The target is a DUF5996 family protein from Macrococcus armenti, possibly just one domain of it: MEKEKETMHMLTQILGNYKPATAFQEPQWAHVMLDITTQGITTGLLHYEDKYFEININLLLHKITVIVDDQSKDLPLEDGTAIKDYYKAISTFLNDKGIHLSINNKLQEMDIKTPFEDDKDHHHYQPDIAVEVLKLKHRI

The starting design is a 92-residue helical minibinder: SKEELIEKLEELLREAKEEAEDLKERYKDDPDRQEYLKKLQSYIEKLERLIAELKTVNSEDIFDVFSKHFFPVFFNPSAFIDIAFALIEFLN

Modelled complex:
């Protein structure tokens, strides 16, 4: 289950890099500014110019929801879809709605791995494992 | 095995302690990082207590130990993911 864990960590890294966090600028720390909800992980409410947006990982319904003001897009979380695909879909929707953020440059400035846009190696989302992760929240 | 679970938890504890030491040195005058540091130190203390009790019980009692101790593993998504996967691997 190492690949499934790494894929889930990389999903949180995408979300974390959209959250403006002056206290934690290193990519390995991006995820600490996220919130845990009853169904997954969220950026919470973010602000860009005259717009508000939010990105949610739903481990029960197996999707990422990107919300910009009164509009949203769901992206299925599934085995075989890679980090580069999730990143491209998120960034394209945000850009189409007027939110022009470039987050890849932070990863390239660090002593770190493949940029999100090139990450084809993390493609191991397993819905049954995601549900077990949520179930463990209630047991512990 | 219980021993493998404890080894993974001890690795997480070591990593959390290293993170706490790094925060103390680099960001000692940053209030936002100091608030996170308090949460991280609370997590470290609770993880230490959890590991200590896990070493005293049989493998069939592992979940009882987790359930008995309120464990705020959810202060940080990375810690949540790591603990959850360690438990799933133990159960399988």

The site is mostly helical. Binder helix 5 lies against target Met1, Lys5, Met8, His9, Ile36, Val133 and Leu136. Helices 3 and 4 reach toward target Lys137, Arg139 and Ile140, while helices 1 and 2 meet target Trp29. All structures and binding effects here are computed, and none are measured.

Every swap is in the binder, and each mutant is built on and compared with the incumbent, the best design so far.

The first mutant changes phenylalanine 63 to methionine, serine 78 to asparagine and isoleucine 81 to leucine. Phe63 touches target Leu136 and Arg139, Ser78 target His31, and Ile81 target Met8 and His9. It is predicted to perform on par with the incumbent and is not kept. Met63 loses Leu136, Asn78 adds His9 and a hydrogen bond to target Thr12, and Leu81 keeps the same partners. Gains and losses may cancel.

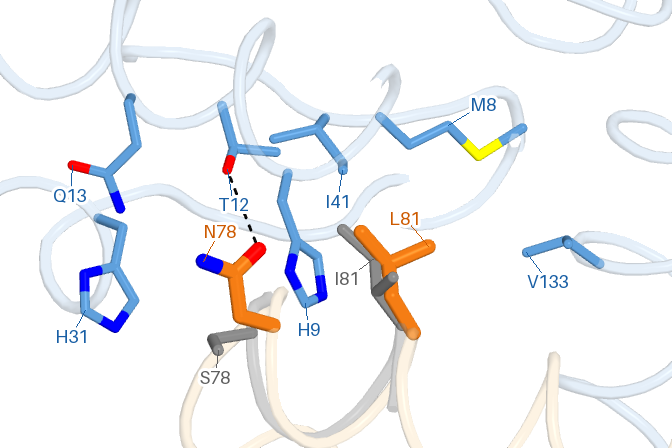
Isoleucine 81 to leucine and serine 78 to asparagine near target Met8, His9, Thr12 and His31, with old side chains gray, new ones orange and target residues blue. Only one of the repeated predictions is pictured each time, with dashes for its possible hydrogen bonds; the text follows the consensus of the predictions, so the two can differ.

Proline 77, which rests on target Leu34, Ile36 and Ile41, goes to tyrosine. Modelled association matches the incumbent's, so proline stays. Tyr77 keeps both isoleucines but loses Leu34, suggesting that there is room for a larger ring but no reward for it.

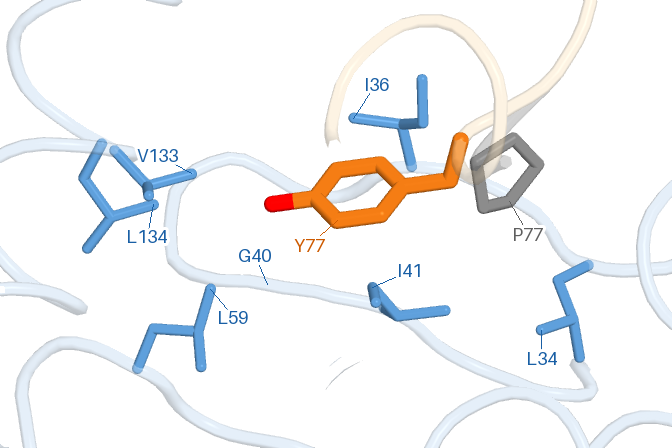
Proline 77 to tyrosine, with target Leu34, Ile36 and Ile41.

Next come serine 67 to tryptophan, phenylalanine 74 to serine and isoleucine 88 to lysine. Ser67 grazes target Arg139, Phe74 lies on target Ile36 and Lys137, and Ile88 contacts target Met1, Glu132, Val133 and Leu136. These swaps are expected to leave a far weaker binder, and no reliable pose emerges. Making two hydrophobic contact residues polar is a plausible cause, though no single swap can be blamed.

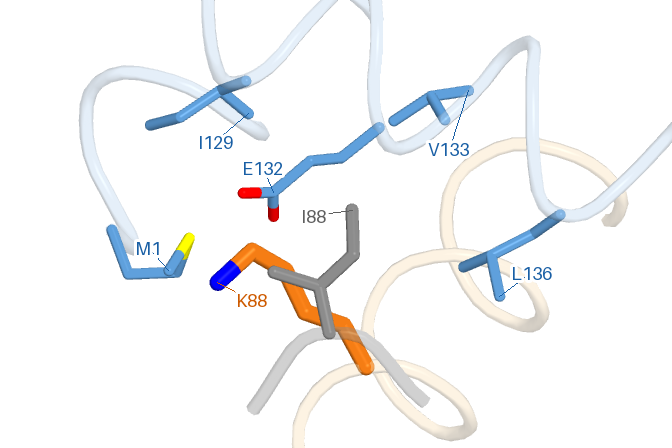
Isoleucine 88 to lysine, with target Met1, Glu132, Val133 and Leu136.

Take phenylalanine 70 to arginine, where the old ring has no lasting target contact. The predicted verdict is an improvement, and this becomes the incumbent. Arg70 only brushes target Ile140, while binder Val73 now packs against that residue. Ile140 ends the target chain shown, so a positive charge may suit its terminal carboxylate, but the contacts don't establish that.

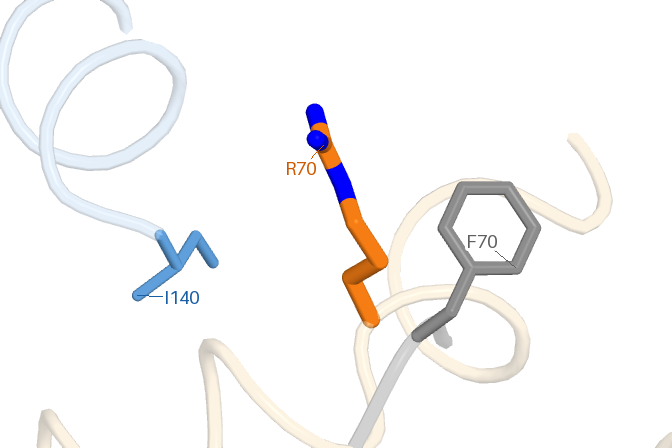
Phenylalanine 70 to arginine by target Ile140, with the old binder laid onto the new pose.

Now pair phenylalanine 71 to lysine with phenylalanine 80 to tyrosine. Phe71 has no stable target partner, while Phe80 sits on target Ile36, Val133 and Lys137. Predicted recognition is better, and both swaps carry forward. Lys71 remains off the interface. Tyr80 keeps the old contacts, adds target Ile140 and hydrogen-bonds to the Val133 backbone, and binder Val73 forms a backbone hydrogen bond with Ile140. The new bonds could explain the gain, but neither swap is tested alone.

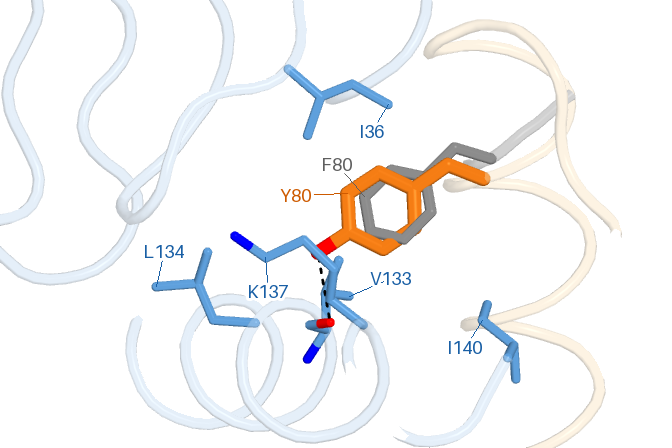
Phenylalanine 80 to tyrosine, with target Ile36, Val133, Lys137 and Ile140.

Phenylalanine 85 spans target Met1, Glu4, Lys5, Met8, Ile129 and Val133. Changing it to methionine yields a much looser binder in the prediction. Met85 loses Met8 and Val133, so a thin, flexible chain apparently cannot fill the space that the flat ring does.

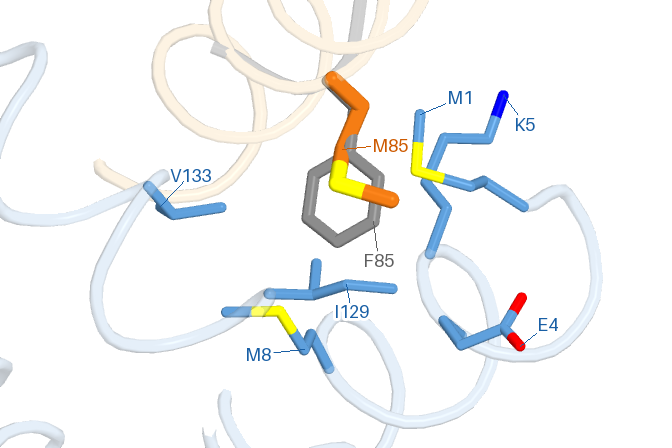
Phenylalanine 85 to methionine, among target Met1, Lys5, Met8, Ile129 and Val133.

Glutamate 89, touching target Met1, goes to tyrosine. This mutant is computed to perform about as well as the incumbent, which stays. Tyr89 still touches Met1, so the negative charge seems dispensable.

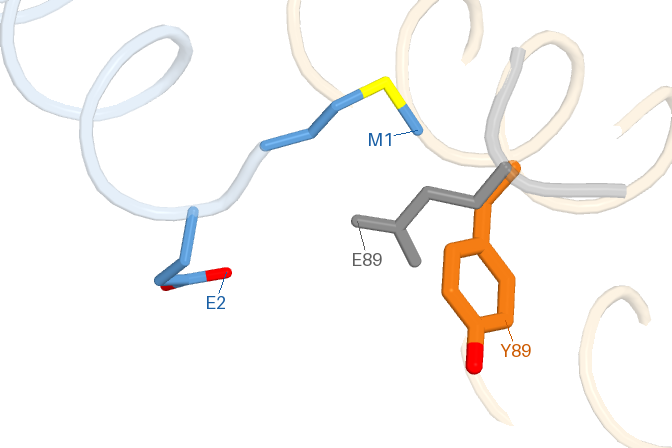
Glutamate 89 to tyrosine, beside target Met1 and Glu2.

At the same Met1 contact, try glutamate 89 to lysine. Predicted association is strongly disfavored relative to the incumbent. Lys89 keeps Met1, but binder Lys8 now lies near target Lys5, and binder Val73 loses its backbone bond. The tyrosine mutant loses that bond harmlessly, so added positive charge is the likelier problem.

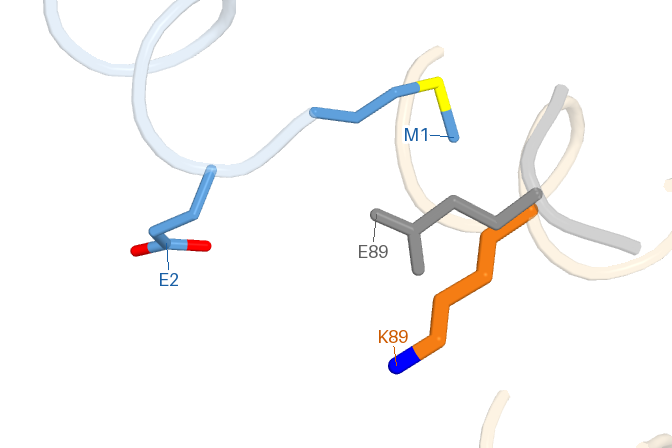
Glutamate 89 to lysine, beside target Met1 and Glu2.

Another mutant combines arginine 33 to alanine with isoleucine 88 to methionine. Arg33 touches target Phe24 and hydrogen-bonds to the backbone of target Ala23, while Ile88 sits among target Met1, Glu132, Val133 and Leu136. The pair is predicted to leave a weaker binder. Ala33 keeps Phe24 but cannot make the hydrogen bond, and Met88 trades Val133 for target Ile129. Either change could be responsible.

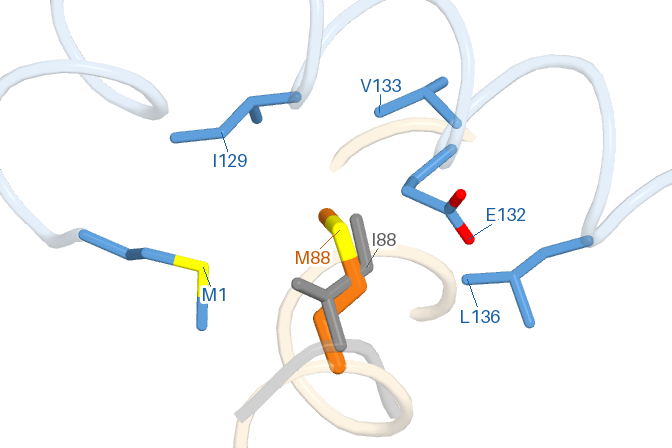
Isoleucine 88 to methionine, with target Met1, Ile129, Val133 and Leu136.

Consider tyrosine 36 to glutamine, phenylalanine 74 to isoleucine and tyrosine 80 to phenylalanine. Tyr36 covers target Phe24, Trp29 and Val32, Phe74 meets target Ile36 and Ile140, and Tyr80 bonds to the target Val133 backbone. The computed result is a large setback. Gln36 keeps only Phe24, Ile74 hardly reaches Ile36, and Phe80 loses the bond and Ile140. Thinner aromatic packing in two separate patches probably contributes.

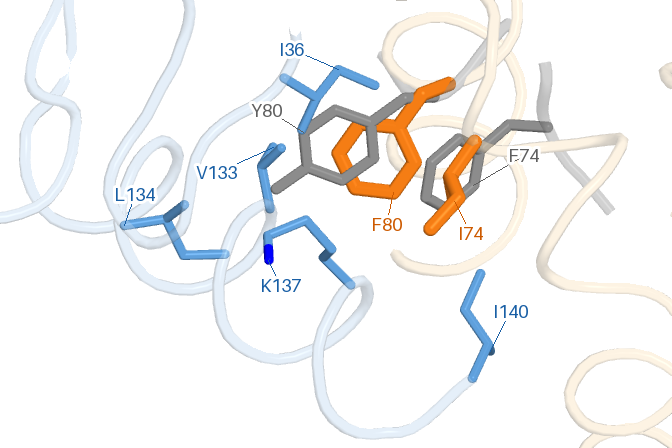
Tyrosine 80 to phenylalanine and phenylalanine 74 to isoleucine, with target Ile36, Val133 and Ile140.

From those same contacts, phenylalanine 74 to leucine is paired with tyrosine 80 to phenylalanine. Modelled recognition is poorer. Leu74 leaves target Ile36 and Ile140 for Lys137, and Phe80 again lacks the hydrogen bond. The drop is smaller with binder Tyr36 intact, hinting that its ring matters, although position 74 also differs between these mutants.

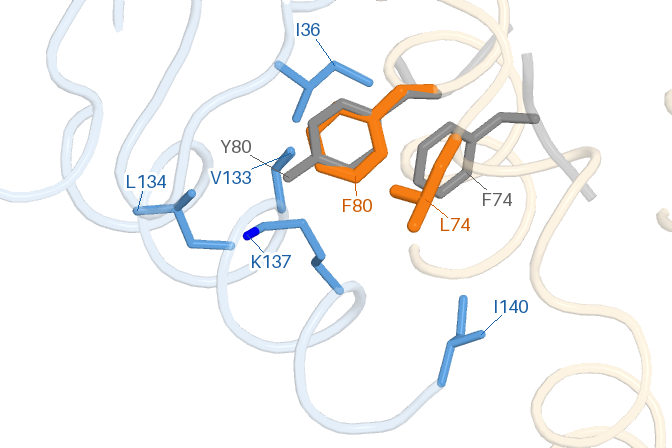
Tyrosine 80 to phenylalanine and phenylalanine 74 to leucine, with target Ile36, Lys137 and Ile140.

Phenylalanine 63 to glutamate comes with isoleucine 81 to tyrosine. Phe63 lies on target Leu136 and Arg139, and Ile81 on target Met8 and His9. Together the swaps yield a far looser predicted binder with no trustworthy pose. A charge beside Leu136 may be costly, or tyrosine may be too large at 81.

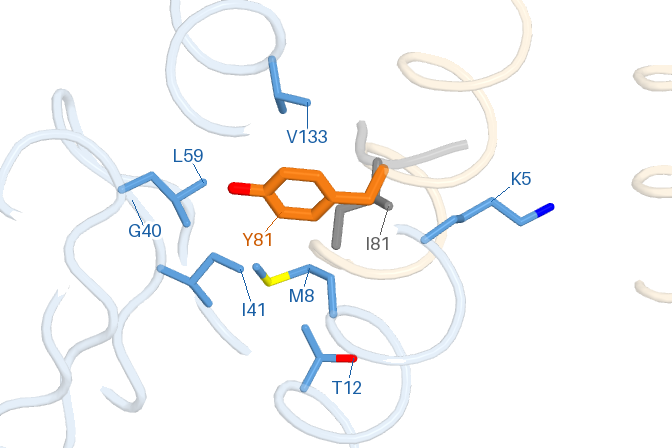
Isoleucine 81 to tyrosine, with target Lys5, Met8, Thr12 and Ile41.

Then there is arginine 33 to valine, aspartate 82 to lysine and alanine 84 to tryptophan. Arg33 bonds to the target Ala23 backbone, Asp82 bonds to target His9, and Ala84 touches target Val133. The mutant is predicted to perform far worse than the incumbent, and its placement is uncertain. Lost hydrogen bonds, positive charge near target Lys5 and crowding by tryptophan are all candidates.

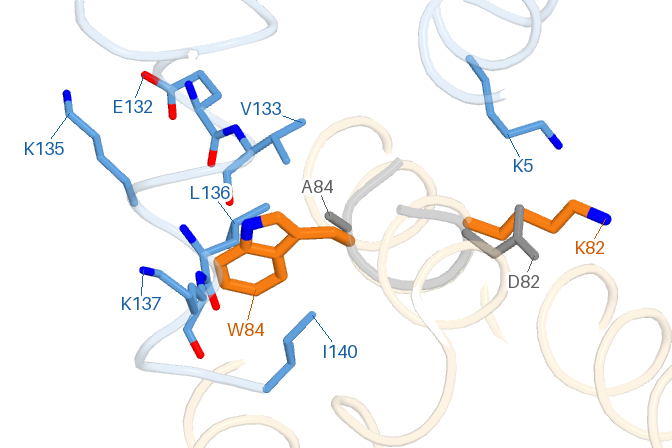
Alanine 84 to tryptophan and aspartate 82 to lysine near target Lys5, Val133 and Leu136, with the mutant laid onto the earlier design's pose.

Isoleucine 81, against target Met8 and His9, goes to threonine. Computed association is heavily disfavored. Thr81 has the same partners, so the contacts alone explain little. Since leucine was tolerated in a combined mutant, the spot probably needs more hydrophobic surface than small, polar threonine offers.

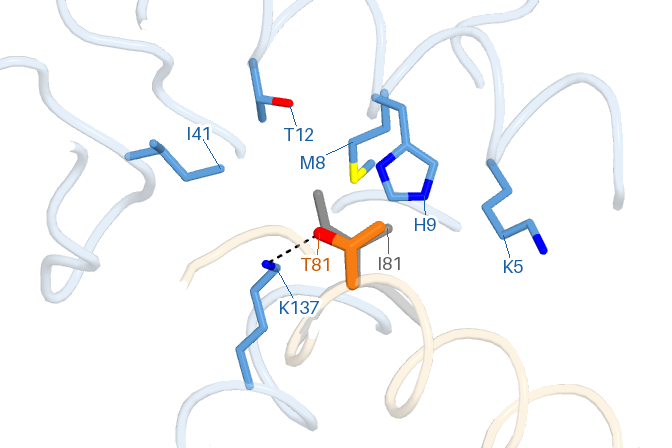
Isoleucine 81 to threonine, with target Met8, His9 and Thr12.

Glutamate 19 rests on target Trp29. Swapping it to aspartate is expected to leave a weaker binder. Asp19 still touches the ring with the same charge, so the cost may come from its shorter reach or lower helix propensity.

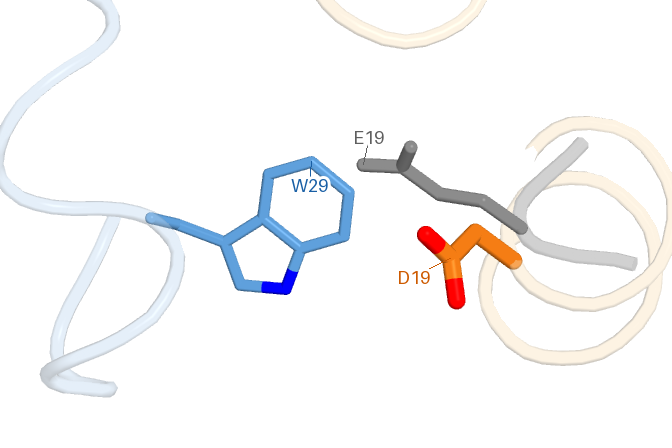
Glutamate 19 to aspartate, beside target Trp29.

Aspartate 30 to isoleucine is tried with phenylalanine 66 to leucine. Asp30 skims target Ala23, and Phe66 leans on target Ile140. The prediction is a setback. Neither new residue holds a target contact. Losing the ring on Ile140 may matter, but so may disturbing the binder loop at 30.

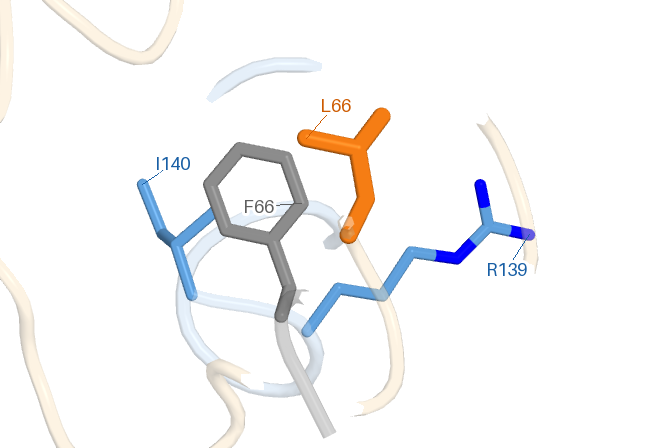
Phenylalanine 66 to leucine, with target Arg139 and Ile140.

Within helix 5, take tyrosine 80 to glycine, phenylalanine 85 to methionine and leucine 87 to isoleucine. Tyr80 contacts target Ile36, Val133, Lys137 and Ile140, Phe85 fills the patch around target Met8, and Leu87 lightly touches target Leu136 and Ile140. Predicted recognition is much poorer, without a dependable pose. Met85 is already costly alone, and glycine removes another ring while probably loosening the helix.

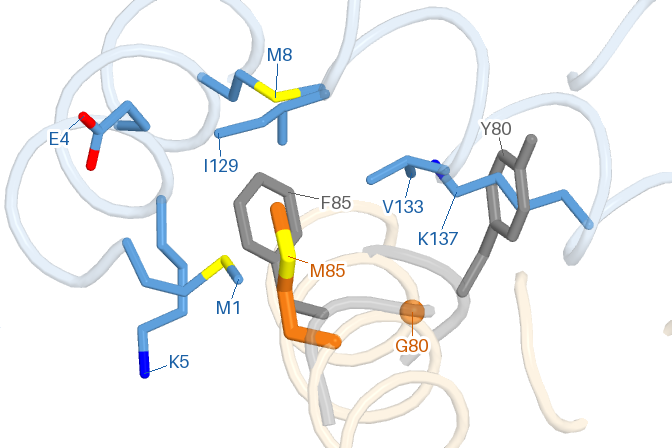
Phenylalanine 85 to methionine and tyrosine 80 to glycine, with target Met1, Met8, Val133 and Lys137.

Now combine leucine 23 to isoleucine, tyrosine 80 to phenylalanine and alanine 84 to methionine. Leu23 touches target Trp29, Tyr80 bonds to the target Val133 backbone, and Ala84 touches Val133. This yields a tighter predicted binder, which becomes the incumbent. Ile23 leaves the interface and Phe80 loses the hydrogen bond, but Met84 reaches target Leu136 as well as Val133, and binder Arg70 hydrogen-bonds to the target Ile140 backbone. Extra packing from methionine is a plausible, unisolated explanation. The Tyr80 hydroxyl is evidently not essential, which casts more suspicion on the earlier swaps at 74.

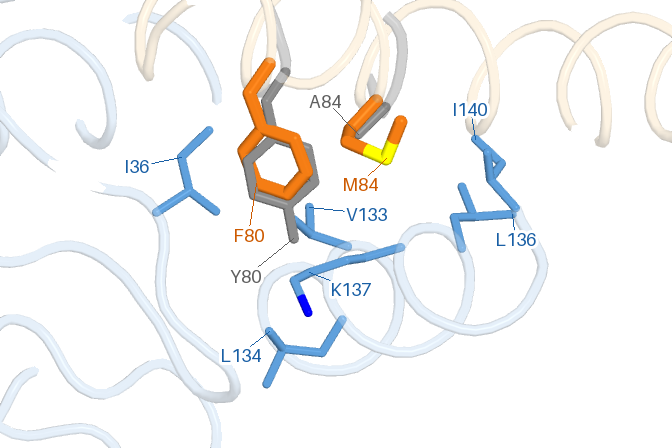
Tyrosine 80 to phenylalanine and alanine 84 to methionine, with target Ile36, Val133, Leu136 and Lys137.

That mutant is the best overall and is predicted to bind far better than the start, with a confidently modelled interface. It carries Ile23, Arg70, Lys71 and Met84, with position 80 back to phenylalanine: SKEELIEKLEELLREAKEEAEDIKERYKDDPDRQEYLKKLQSYIEKLERLIAELKTVNSEDIFDVFSKHRKPVFFNPSAFIDIMFALIEFLN

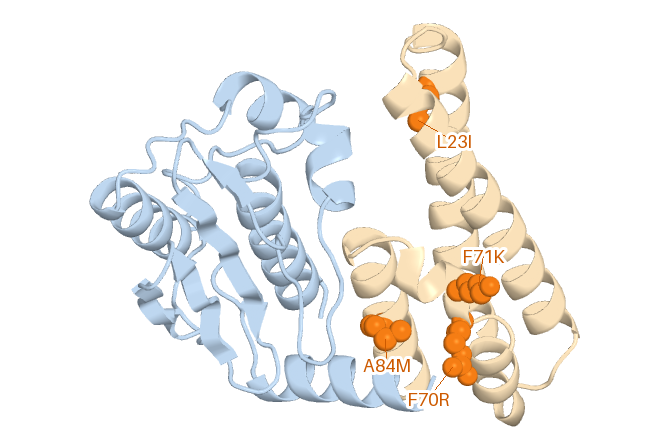
The final complex, with the target pale blue, the binder pale orange and side chains that differ from the start as orange spheres.

For this target, the predictions favor a hydrophobic face on binder helix 5. The firmest evidence is for phenylalanine at 85, against target Met8 and Ile129, and a medium aliphatic residue at 81, against target Met8 and His9. Combined mutants also support phenylalanine or tyrosine at 80, methionine at 84 and isoleucine at 88, around target Val133 and Leu136.

Around that face, the predictions favor arginine at 70 near target Ile140 and glutamate over aspartate at 19. More tentatively, they favor rings at 36, 66 and 74, a hydrophobe at 63, arginine at 33 and aspartate at 82 for target His9. Positions 77 and 89 both tolerate tyrosine. They disfavor lysine at 89, threonine at 81, methionine at 85 and, more generally, trading the central hydrophobic contacts for small or charged side chains.